# Side-chain swaps in a nanobody against L-threonylcarbamoyladenylate synthase

The starting design is a 112-residue nanobody (VHH) modelled against L-threonylcarbamoyladenylate synthase from a Deltaproteobacteria bacterium. All structures and binding effects here are computed predictions, not experimental findings.

Target sequence: MSACRGRSRLRATTEAAVAALAAGELVVFPTETVYGLGADALSEDAVARLVAVRGREPEKPILVLVAGLAMAETVAAEIPPPARRLAERFWPGPLTLVLAARDRLPAALTAGSGTIGVRVPGHPVAAAVVTGLGRPVTAPSANPPRGTPPRRVEEARATFGDGVAVYLDGGELPGGASTVAVLEEGRVRVLRTGPVSEQALRRALEGD

Starting binder sequence: EVQLVESGGGLVQAGGSLRLSCVASGITISKNVLAWYRQPPGNERDWVATIYKDIISYADSVKGRFTVSRDNAKNTLYLQMNSLEPEDTATYYCWDFYSKIWGQGTLVTVSS

Modelled complex:
């Protein structure tokens, strides 16, 4: 009885989040670090809703979660061999790769940079949401500008209320942020420190 | 070409009210994500409010005191500022997330 009810409730909650995203609505979901605010990343209206609900620093790009390299190609113009090698080593996981962006993405994703931050998430709930939608999902931290990134779903609910259709509870999260890295002429540069060290990134590329 | 022109700033005593305007050309404000920001003297720009369709969000520091609205016929975004405090002293800017255009700003000074 309890195990069936628990499984049914969890699956229904994830299915509700996927249905909300497909309808252009917003969701809050756990990641490896903090709760993220999700929108269908390929929908202009959904991304505009996210920006309107969350508030945004005007020049700050929004990273997206993908299920794998094939889905990453829907937002990245190319994934060169060194980036593919880093993805194979560190994804799923807390590494965001900055890649050349495809044309015609919602403007808020790139913030005029011509690049897009991409990650395959390690958290099972985030992975299930992205896989279930079948399209990239945004994942800025679920807080307004200059707010504290939430480690508990209740914090995000207190902030956004009815502006978010579904809140997925993954318990208390550890905090922190993913490593953000870019490849420049085949060499890695770390833009934000995180759990994947620059040394680990460089070693992954040396097997050429 | 996209232009945003803010106006309506000035000197006001604490507790007073002021309405700012942002007149847009080259975009349709009812279709875009627009925002108000402010830059206090010697500080970075802070988010004030964002509007998209029926969705409006405010920074905690202004919630309940400031109201965003628009007049689609005049293609104008408004910021009604009530119960002004000296901490509201800043240059106020409107911003369009699609075109990434700032206005020139309008100065609001709130005296004690």
């Amino acid at each position: 009885m309890s195990a069936c009810r628990g499984r049914s409730r969890l699956r229904a909650t994830t299915e509700a989040a996927v249905a909300a995203l497909a309808a252009g609505e917003l969701v809050v979901f756990p990641t490896e670090t903090v709760y993220g605010l999700g929108a269908d990343a390929l929908s202009e209206d959904a991304v505009a809703r996210l920006v309107a609900v969350r508030g945004r620093e005007p020049e700050k790009p929004i990273l997206v979660l993908v299920a794998g390299l094939a889905m990453a190609e829907t937002v990245a113009a190319e994934i060169p061999p060194p980036a593919r090698r880093l993805a194979e080593r560190f994804w799923p996981g807390p590494l965001t790769l900055v890649l050349a962006a495809r044309d015609r993405l919602p403007a808020a994703l790139t913030a005029g940079s011509g690049t897009i931050g991409v990650r395959v998430p390690g958290h099972p709930v985030a992975a299930a949401v992205v896989t279930g939608l079948g399209r990239p999902v945004t994942a800025p931290s679920a807080n307004p500008p200059r707010g504290t990134p939430p480690r508990r779903v209740e914090e995000a609910r207190a902030t956004f209320g009815d502006g978010v259709a579904v809140y997925l509870d993954g318990g208390e999260l550890p905090g922190g942020a993913s490593t953000v890295a870019v490849l420049e002429e085949g060499r890695v540069r770390v833009l934000r420190t995180g759990p994947v060290s620059e040394q680990a990134l460089r070693r992954a590329l040396e097997g050429d | 070409e996209v232009q945003l022109v803010e106006s309506g700033g000035g000197l006001v005593q604490a507790g007073g009210s002021l309405r700012l305007s942002c007149v847009a050309s080259g975009i349709t404000i009812s279709k875009n994500v627009l925002a108000w920001y402010r830059q206090p003297p010697g500080n970075e720009r802070d988010w004030v409010a964002t509007i998209y369709k029926d969705i409006i969000s405010y920074a905690d520091s202004v919630k309940g005191r400031f109201t965003v609205s628009r007049d689609n016929a005049k293609n104008t975004l408004y910021l009604q500022m009530n119960s002004l405090e000296p901490e509201d002293t800043a240059t106020y800017y409107c911003w369009d997330f699609y075109s990434k255009i700032w206005g020139q700003g309008t100065l609001v000074t709130v005296s004690s």

Numbering runs sequentially along each chain and follows no antibody scheme.

The binder's CDR2 lies along a target helix, with Tyr52, Lys53, Thr50, Ile55 and Ser57 covering the stretch from target Asp45 to Val53. Val33 of CDR1 rests on the same helix. In CDR3, Trp95 meets target Pro58, Phe97 meets target Val51 and Arg56, and Lys100 reaches target Ala111 and Gly112. The binder's framework also takes part: Tyr37, Trp47 and Trp102 lie against target loops, while Glu44 and Asp46 form salt bridges with target Arg146.

## Step 1: F97W and K100Y

The F97W/K100Y variant is a drop, predicted to bind the target worse than the starting design. Binder Trp97 keeps the phenylalanine's contacts with target Val51 and Arg56 and adds Ala108. Binder Tyr100 still lies against target Ala111 and Gly112, reaches Ala107, and hydrogen-bonds to the backbones of Ala107 and Ala111.

The added contacts do not explain the loss, and neither swap can be blamed alone. The starting design remains the working design.

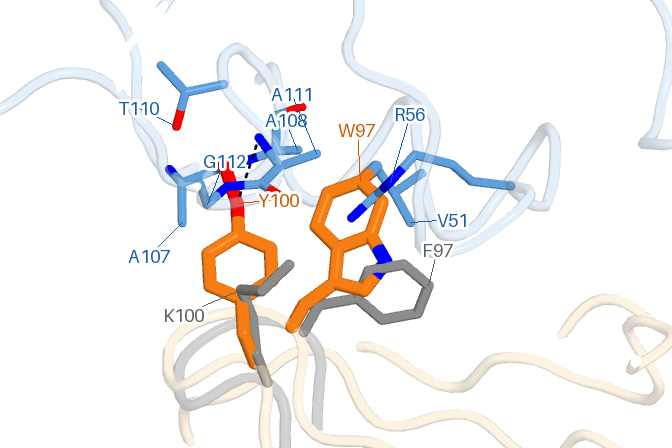
F97W and K100Y near target Val51, Arg56, Ala107 and Ala111, with old side chains gray, new ones orange and target residues blue. Only one of the repeated predictions is pictured each time, with dashes for its possible hydrogen bonds; only those that persist from model to model count as bonds in the text.

## Step 2: Y52V and I55W

If Y52V and I55W are introduced, predicted binding weakens sharply. In the working design, binder Tyr52 hydrogen-bonds to target Asp45 and lies across Ala48 and Arg49, while binder Ile55 fits against target Arg49, Ala52 and Val53.

The variant has no reliable placement on the target, so its contacts cannot be read. Valine lacks the tyrosine's reach and hydroxyl, and tryptophan may be too bulky beside the helix. Both swaps are discarded.

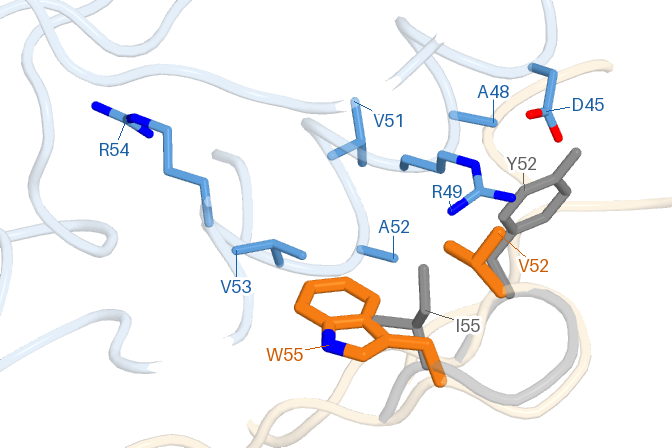
Y52V and I55W, overlaid on the earlier pose beside target Asp45, Arg49, Ala52 and Val53.

## Step 3: Y52N and F97Y

The Y52N/F97Y variant is expected to lose much of its affinity, and its position on the target is uncertain. Asparagine can form hydrogen bonds, but is probably too short to replace the binder ring that spans target Asp45 to Arg49. Binder Tyr97 adds a hydroxyl to the ring that lay against target Val51 and Arg56, with an effect that cannot be separated out. Neither swap is kept.

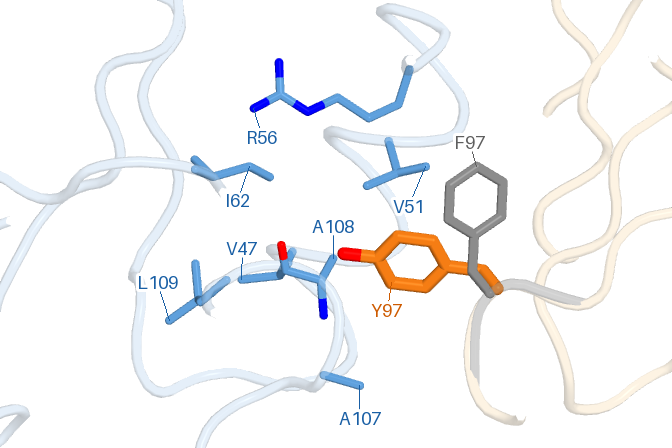
F97Y, overlaid on the earlier pose near target Val51, Arg56 and Ala108.

## Step 4: V33P and Y98L

The binder with V33P and Y98L is predicted to bind far less avidly than the working design. Binder Val33 gives a small nonpolar contact to target Ala48 and Val51, whereas binder Tyr98 only grazes target Ala107.

No dependable pose emerges. Proline removes a backbone NH and restricts the chain, so it may distort CDR1, although the leucine could also contribute. The working design stays unchanged.

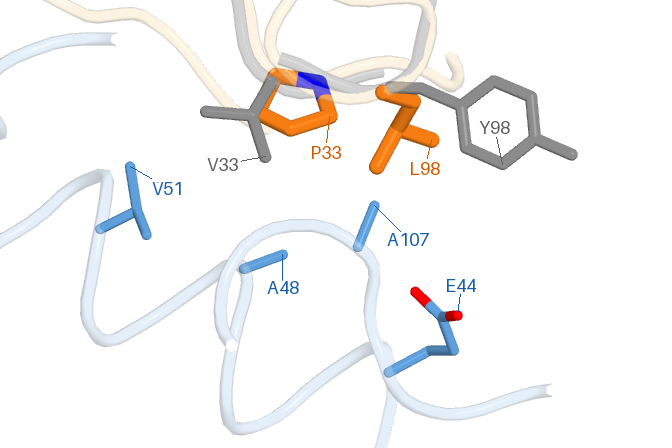
V33P and Y98L, overlaid on the earlier pose near target Glu44, Ala48, Val51 and Ala107.

## Step 5: Y52G and Y98H

The Y52G/Y98H variant is a drop, with far worse predicted binding and no settled pose. Glycine removes the whole binder side chain that engaged target Asp45, Ala48 and Arg49, and it makes CDR2 more flexible. The histidine replaces a binder residue at the very edge of the interface, so losing Tyr52 is the likelier cause.

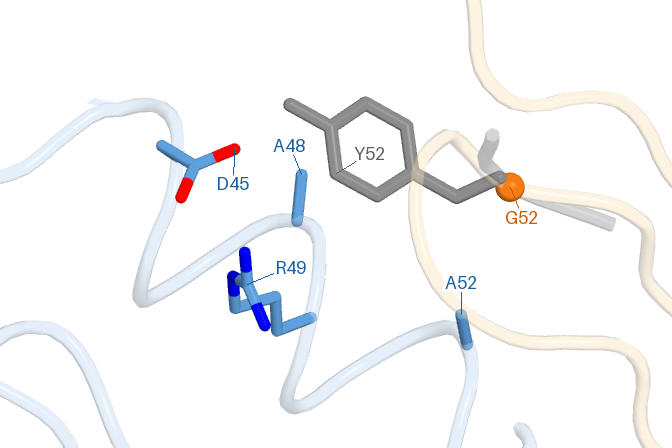
Y52G, overlaid on the earlier pose beside target Asp45, Ala48, Arg49 and Ala52.

## Step 6: S99A

If S99A is introduced, predicted binding stays about the same. This CDR3 position makes no lasting contact with the target as either serine or alanine, so the hydroxyl appears dispensable. The working design keeps Ser99.

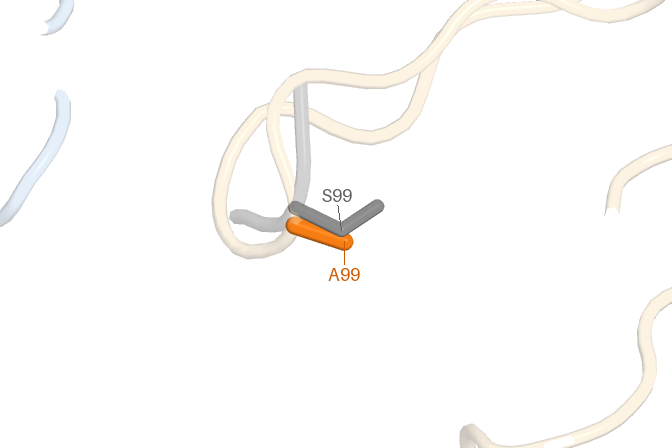
S99A, with no target residue close enough to be drawn.

## Step 7: Y52S and I55W

The Y52S/I55W variant is expected to lose a great deal of affinity, and again cannot be placed with confidence. Binder Ser52 has a hydroxyl, but holds it close to the backbone, probably out of reach of target Asp45. Because Trp55 is present here as in step 2, crowding at target Arg49, Ala52 and Val53 remains a second possible cause. Both swaps are set aside.

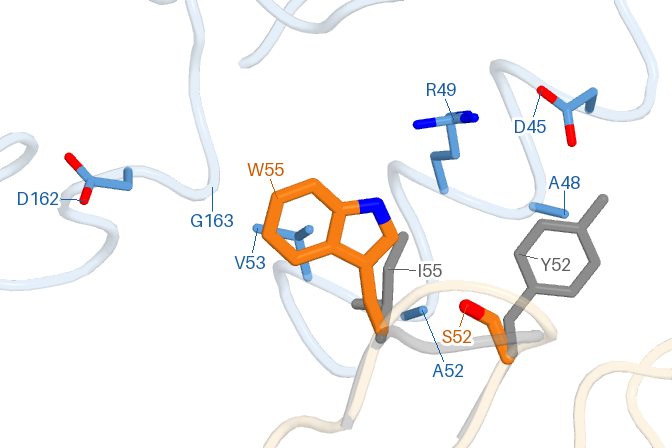
Y52S and I55W, overlaid on the earlier pose beside target Asp45, Arg49, Ala52 and Val53.

## Step 8: I55L and Y98L

The binder with I55L and Y98L is predicted to bind less avidly than the working design. Binder Leu55 keeps target Arg49 and Ala52 but loses Val53, and nearby binder Ser57 loses its hydrogen bond to the Val53 backbone. Binder Leu98 stays peripheral, brushing target Glu44 and Ala107.

Leucine is the same size as isoleucine but branches farther from the backbone, so the lost contacts suggest that shape matters against this helix. The pairing leaves that unproven, and neither swap is kept.

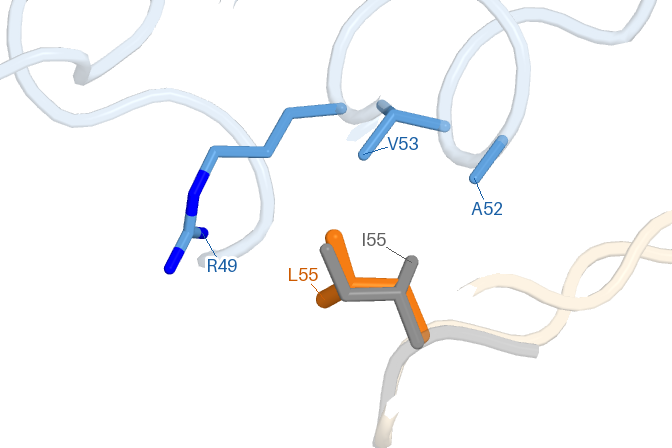
I55L beside target Arg49, Ala52 and Val53.

## Step 9: W95L

The W95L variant is a keeper, predicted to bind the target better. Binder Leu95 touches target Pro58, as the tryptophan did, but its neighbours shift. Binder Phe97 gains target Glu57, Tyr98 gains target Ala108, and Lys100 trades target Gly112 for Pro58. Meanwhile, binder Tyr37 stops touching target Pro58, and binder Thr50 loses target Val51.

The smaller side chain may let this version of CDR3 settle differently, though the mixed contact changes give no clear explanation. Leu95 enters the working design.

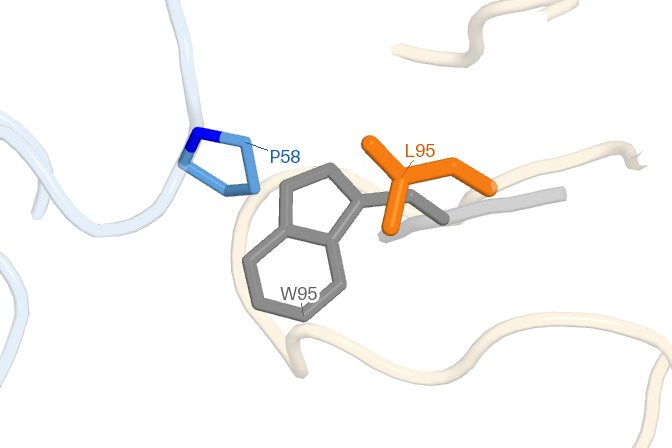
W95L beside target Pro58.

## Step 10: F97D

If F97D is introduced, predicted binding improves. Binder Phe97 had been lying against target Val51, Arg56, Glu57, Pro58 and Ala108. Asp97 exchanges all of that for a salt bridge with target Arg56. Binder Tyr37 regains target Pro58, while Tyr98 leaves target Ala108. Binder Lys100 stops resting on target Pro58, moves its backbone-directed hydrogen bond from Ala111 to Pro58, and comes close to the like charge of Arg56.

With only one swap, the gain belongs to Asp97. Complementing the arginine's charge seems to be worth more here than broad aromatic contact. Asp97 is carried forward.

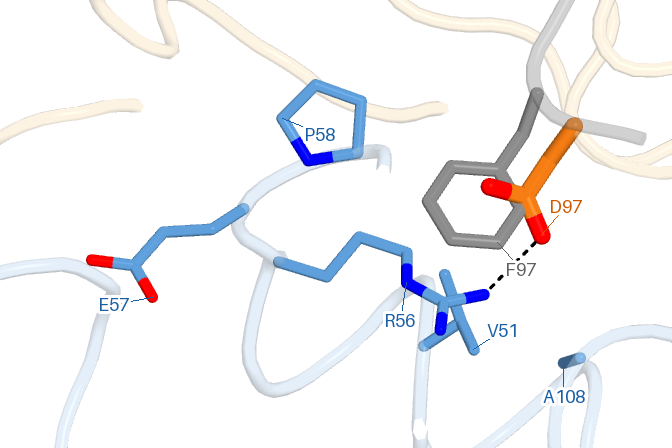
F97D among target Val51, Arg56, Glu57, Pro58 and Ala108.

## Step 11: Y98M and K100R

The Y98M/K100R variant is expected to gain affinity. Binder Met98, like the tyrosine, only skims target Glu44, Ala48 and Ala107. Binder Arg100 stays on target Ala111 and near Arg56, but lacks the lysine's hydrogen bond to the Pro58 backbone. Binder Asp97 now also rests against target Arg56.

Elsewhere, binder Glu44 loses its salt bridge with target Arg146, and binder Lys53 approaches the like-charged target Arg49. These changes do not clearly account for the gain, and neither swap can claim it alone. Both join the working design.

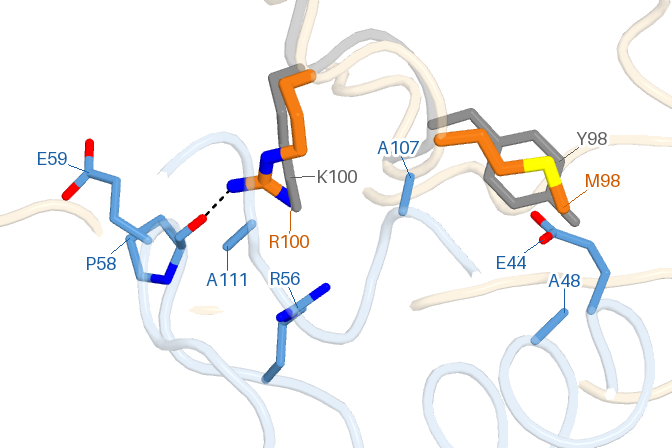
Y98M and K100R near target Glu44, Ala48, Arg56, Pro58, Ala107 and Ala111.

## Step 12: Y52H and R100H

The binder with Y52H and R100H is predicted to bind far less avidly than the working design. Binder His52 touches target Ala48 and Ala52, but no longer engages Asp45 or Arg49. The loss spreads along CDR2: binder Lys53 gives up its salt bridge with target Asp45, and Ile55 leaves target Arg49.

Binder His100 touches target Glu59 and Ala111 and hydrogen-bonds to the Ala111 backbone. Lys53 and position 100 both escape their like-charge neighbours, yet this evidently does not compensate. The disruption suggests that Tyr52 helps hold CDR2 in place, though His100 may share the blame. Both swaps are dropped.

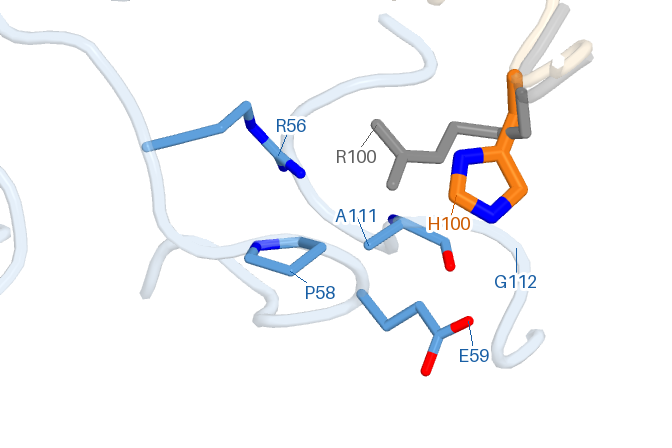
R100H near target Arg56, Pro58, Glu59 and Ala111.

## Step 13: V33N and R100I

The V33N/R100I variant is a drop, predicted to bind far worse. Binder Asn33 keeps the valine's contacts with target Ala48 and Val51 and adds a hydrogen bond to the Ala48 backbone. Binder Ile100 touches target Ala107 and Ala111 without the arginine's charge, and binder Asp97 no longer rests against target Arg56.

Burying a polar amide on a nonpolar patch may cost more than one hydrogen bond repays. Arg100 may also have been helping to position Asp97. This pair cannot distinguish the two ideas.

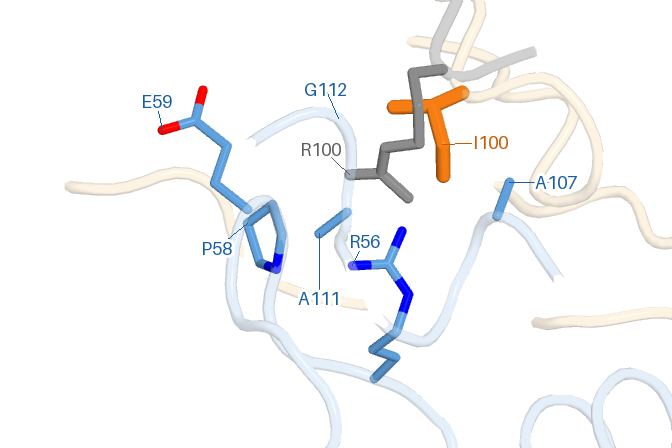
R100I near target Arg56, Pro58, Ala107 and Ala111.

## Step 14: Y52R and S57K

If Y52R and S57K are introduced, predicted binding weakens greatly and the pose becomes uncertain. The swaps remove binder Tyr52 from target Asp45, along with the small binder Ser57, which hydrogen-bonds to the backbone of target Ala52 and touches Val53.

Arginine could in principle pair with Asp45, but two long cations beside binder Lys53 and target Arg49 may bring repulsion and crowding. Neither swap is kept.

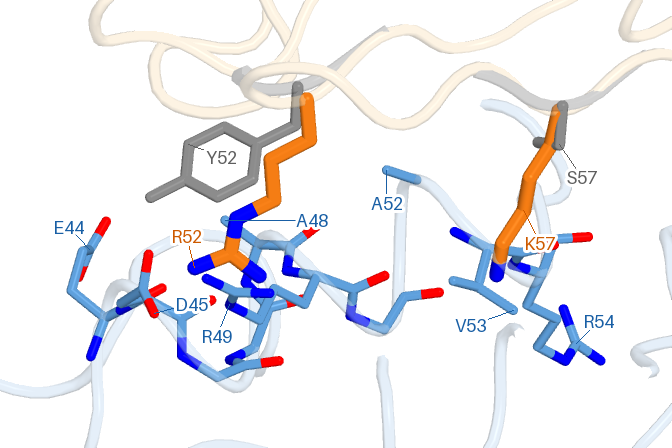
Y52R and S57K, overlaid on the earlier pose along target Asp45, Arg49, Ala52 and Val53.

## Step 15: L95W and S99A

The L95W/S99A variant is expected to gain affinity. By now, binder Leu95 has no consistent target contact, and tryptophan restores the one with target Pro58. Binder Ala99, like the serine, stays clear of the target. Binder Glu44 recovers its salt bridge with target Arg146, and Arg100 hydrogen-bonds to the target's Ala111 backbone. Binder Asp97 keeps its salt bridge with target Arg56 but rests on it less closely.

S99A made little difference in step 6, so Trp95 is the likelier contributor, although it is not isolated here. Read with step 9, this suggests that the preferred size at position 95 depends on the rest of CDR3. Both swaps are kept.

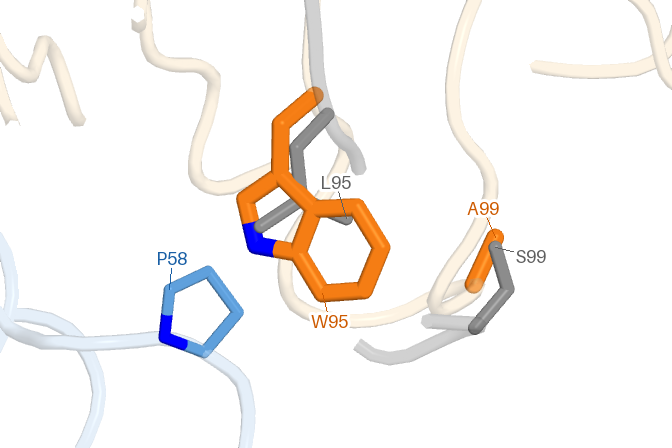
L95W and S99A, with target Pro58 drawn.

## The resulting design

The best design overall is the one from step 15, which differs from the start by F97D, Y98M, S99A and K100R. It is predicted to bind far better than the starting design, with a confidently modelled interface.

Final binder sequence: EVQLVESGGGLVQAGGSLRLSCVASGITISKNVLAWYRQPPGNERDWVATIYKDIISYADSVKGRFTVSRDNAKNTLYLQMNSLEPEDTATYYCWDDMARIWGQGTLVTVSS

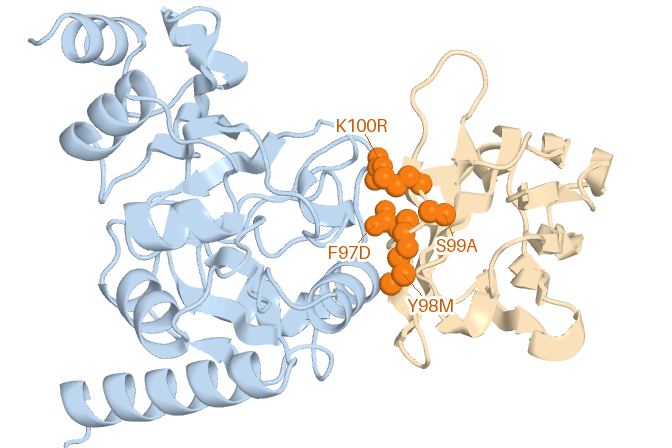
The whole final complex, with the target pale blue, the binder pale orange and side chains that differ from the start as orange spheres.

## What this target wants from a binder

Along the target helix, the predictions favor binder Tyr52 and Lys53 at Asp45, a compact nonpolar Val33 on Ala48 and Val51, and Ile55 with a small Ser57 near Ala52 and Val53. Every variant lacking Tyr52 is predicted to bind far worse, although each carries a second swap.

At target Arg56, they favor an acidic side chain at binder position 97. Target Pro58 takes nonpolar contact from binder Tyr37, Trp102 and position 95, where tryptophan suits the final CDR3. A long basic residue at binder position 100 features in every improved design, while positions 98 and 99 contribute little direct contact. The binder's framework pair Glu44 and Asp46 complements target Arg146, though neither is varied here.

The predictions argue against replacing Tyr52, putting bulk or extra positive charge into CDR2, and placing proline or a polar amide at position 33, with the caveat that these all come from paired swaps. They also warn against choosing a swap just because it adds contacts: here, one well-placed charge fares better than a ring touching much more of the target.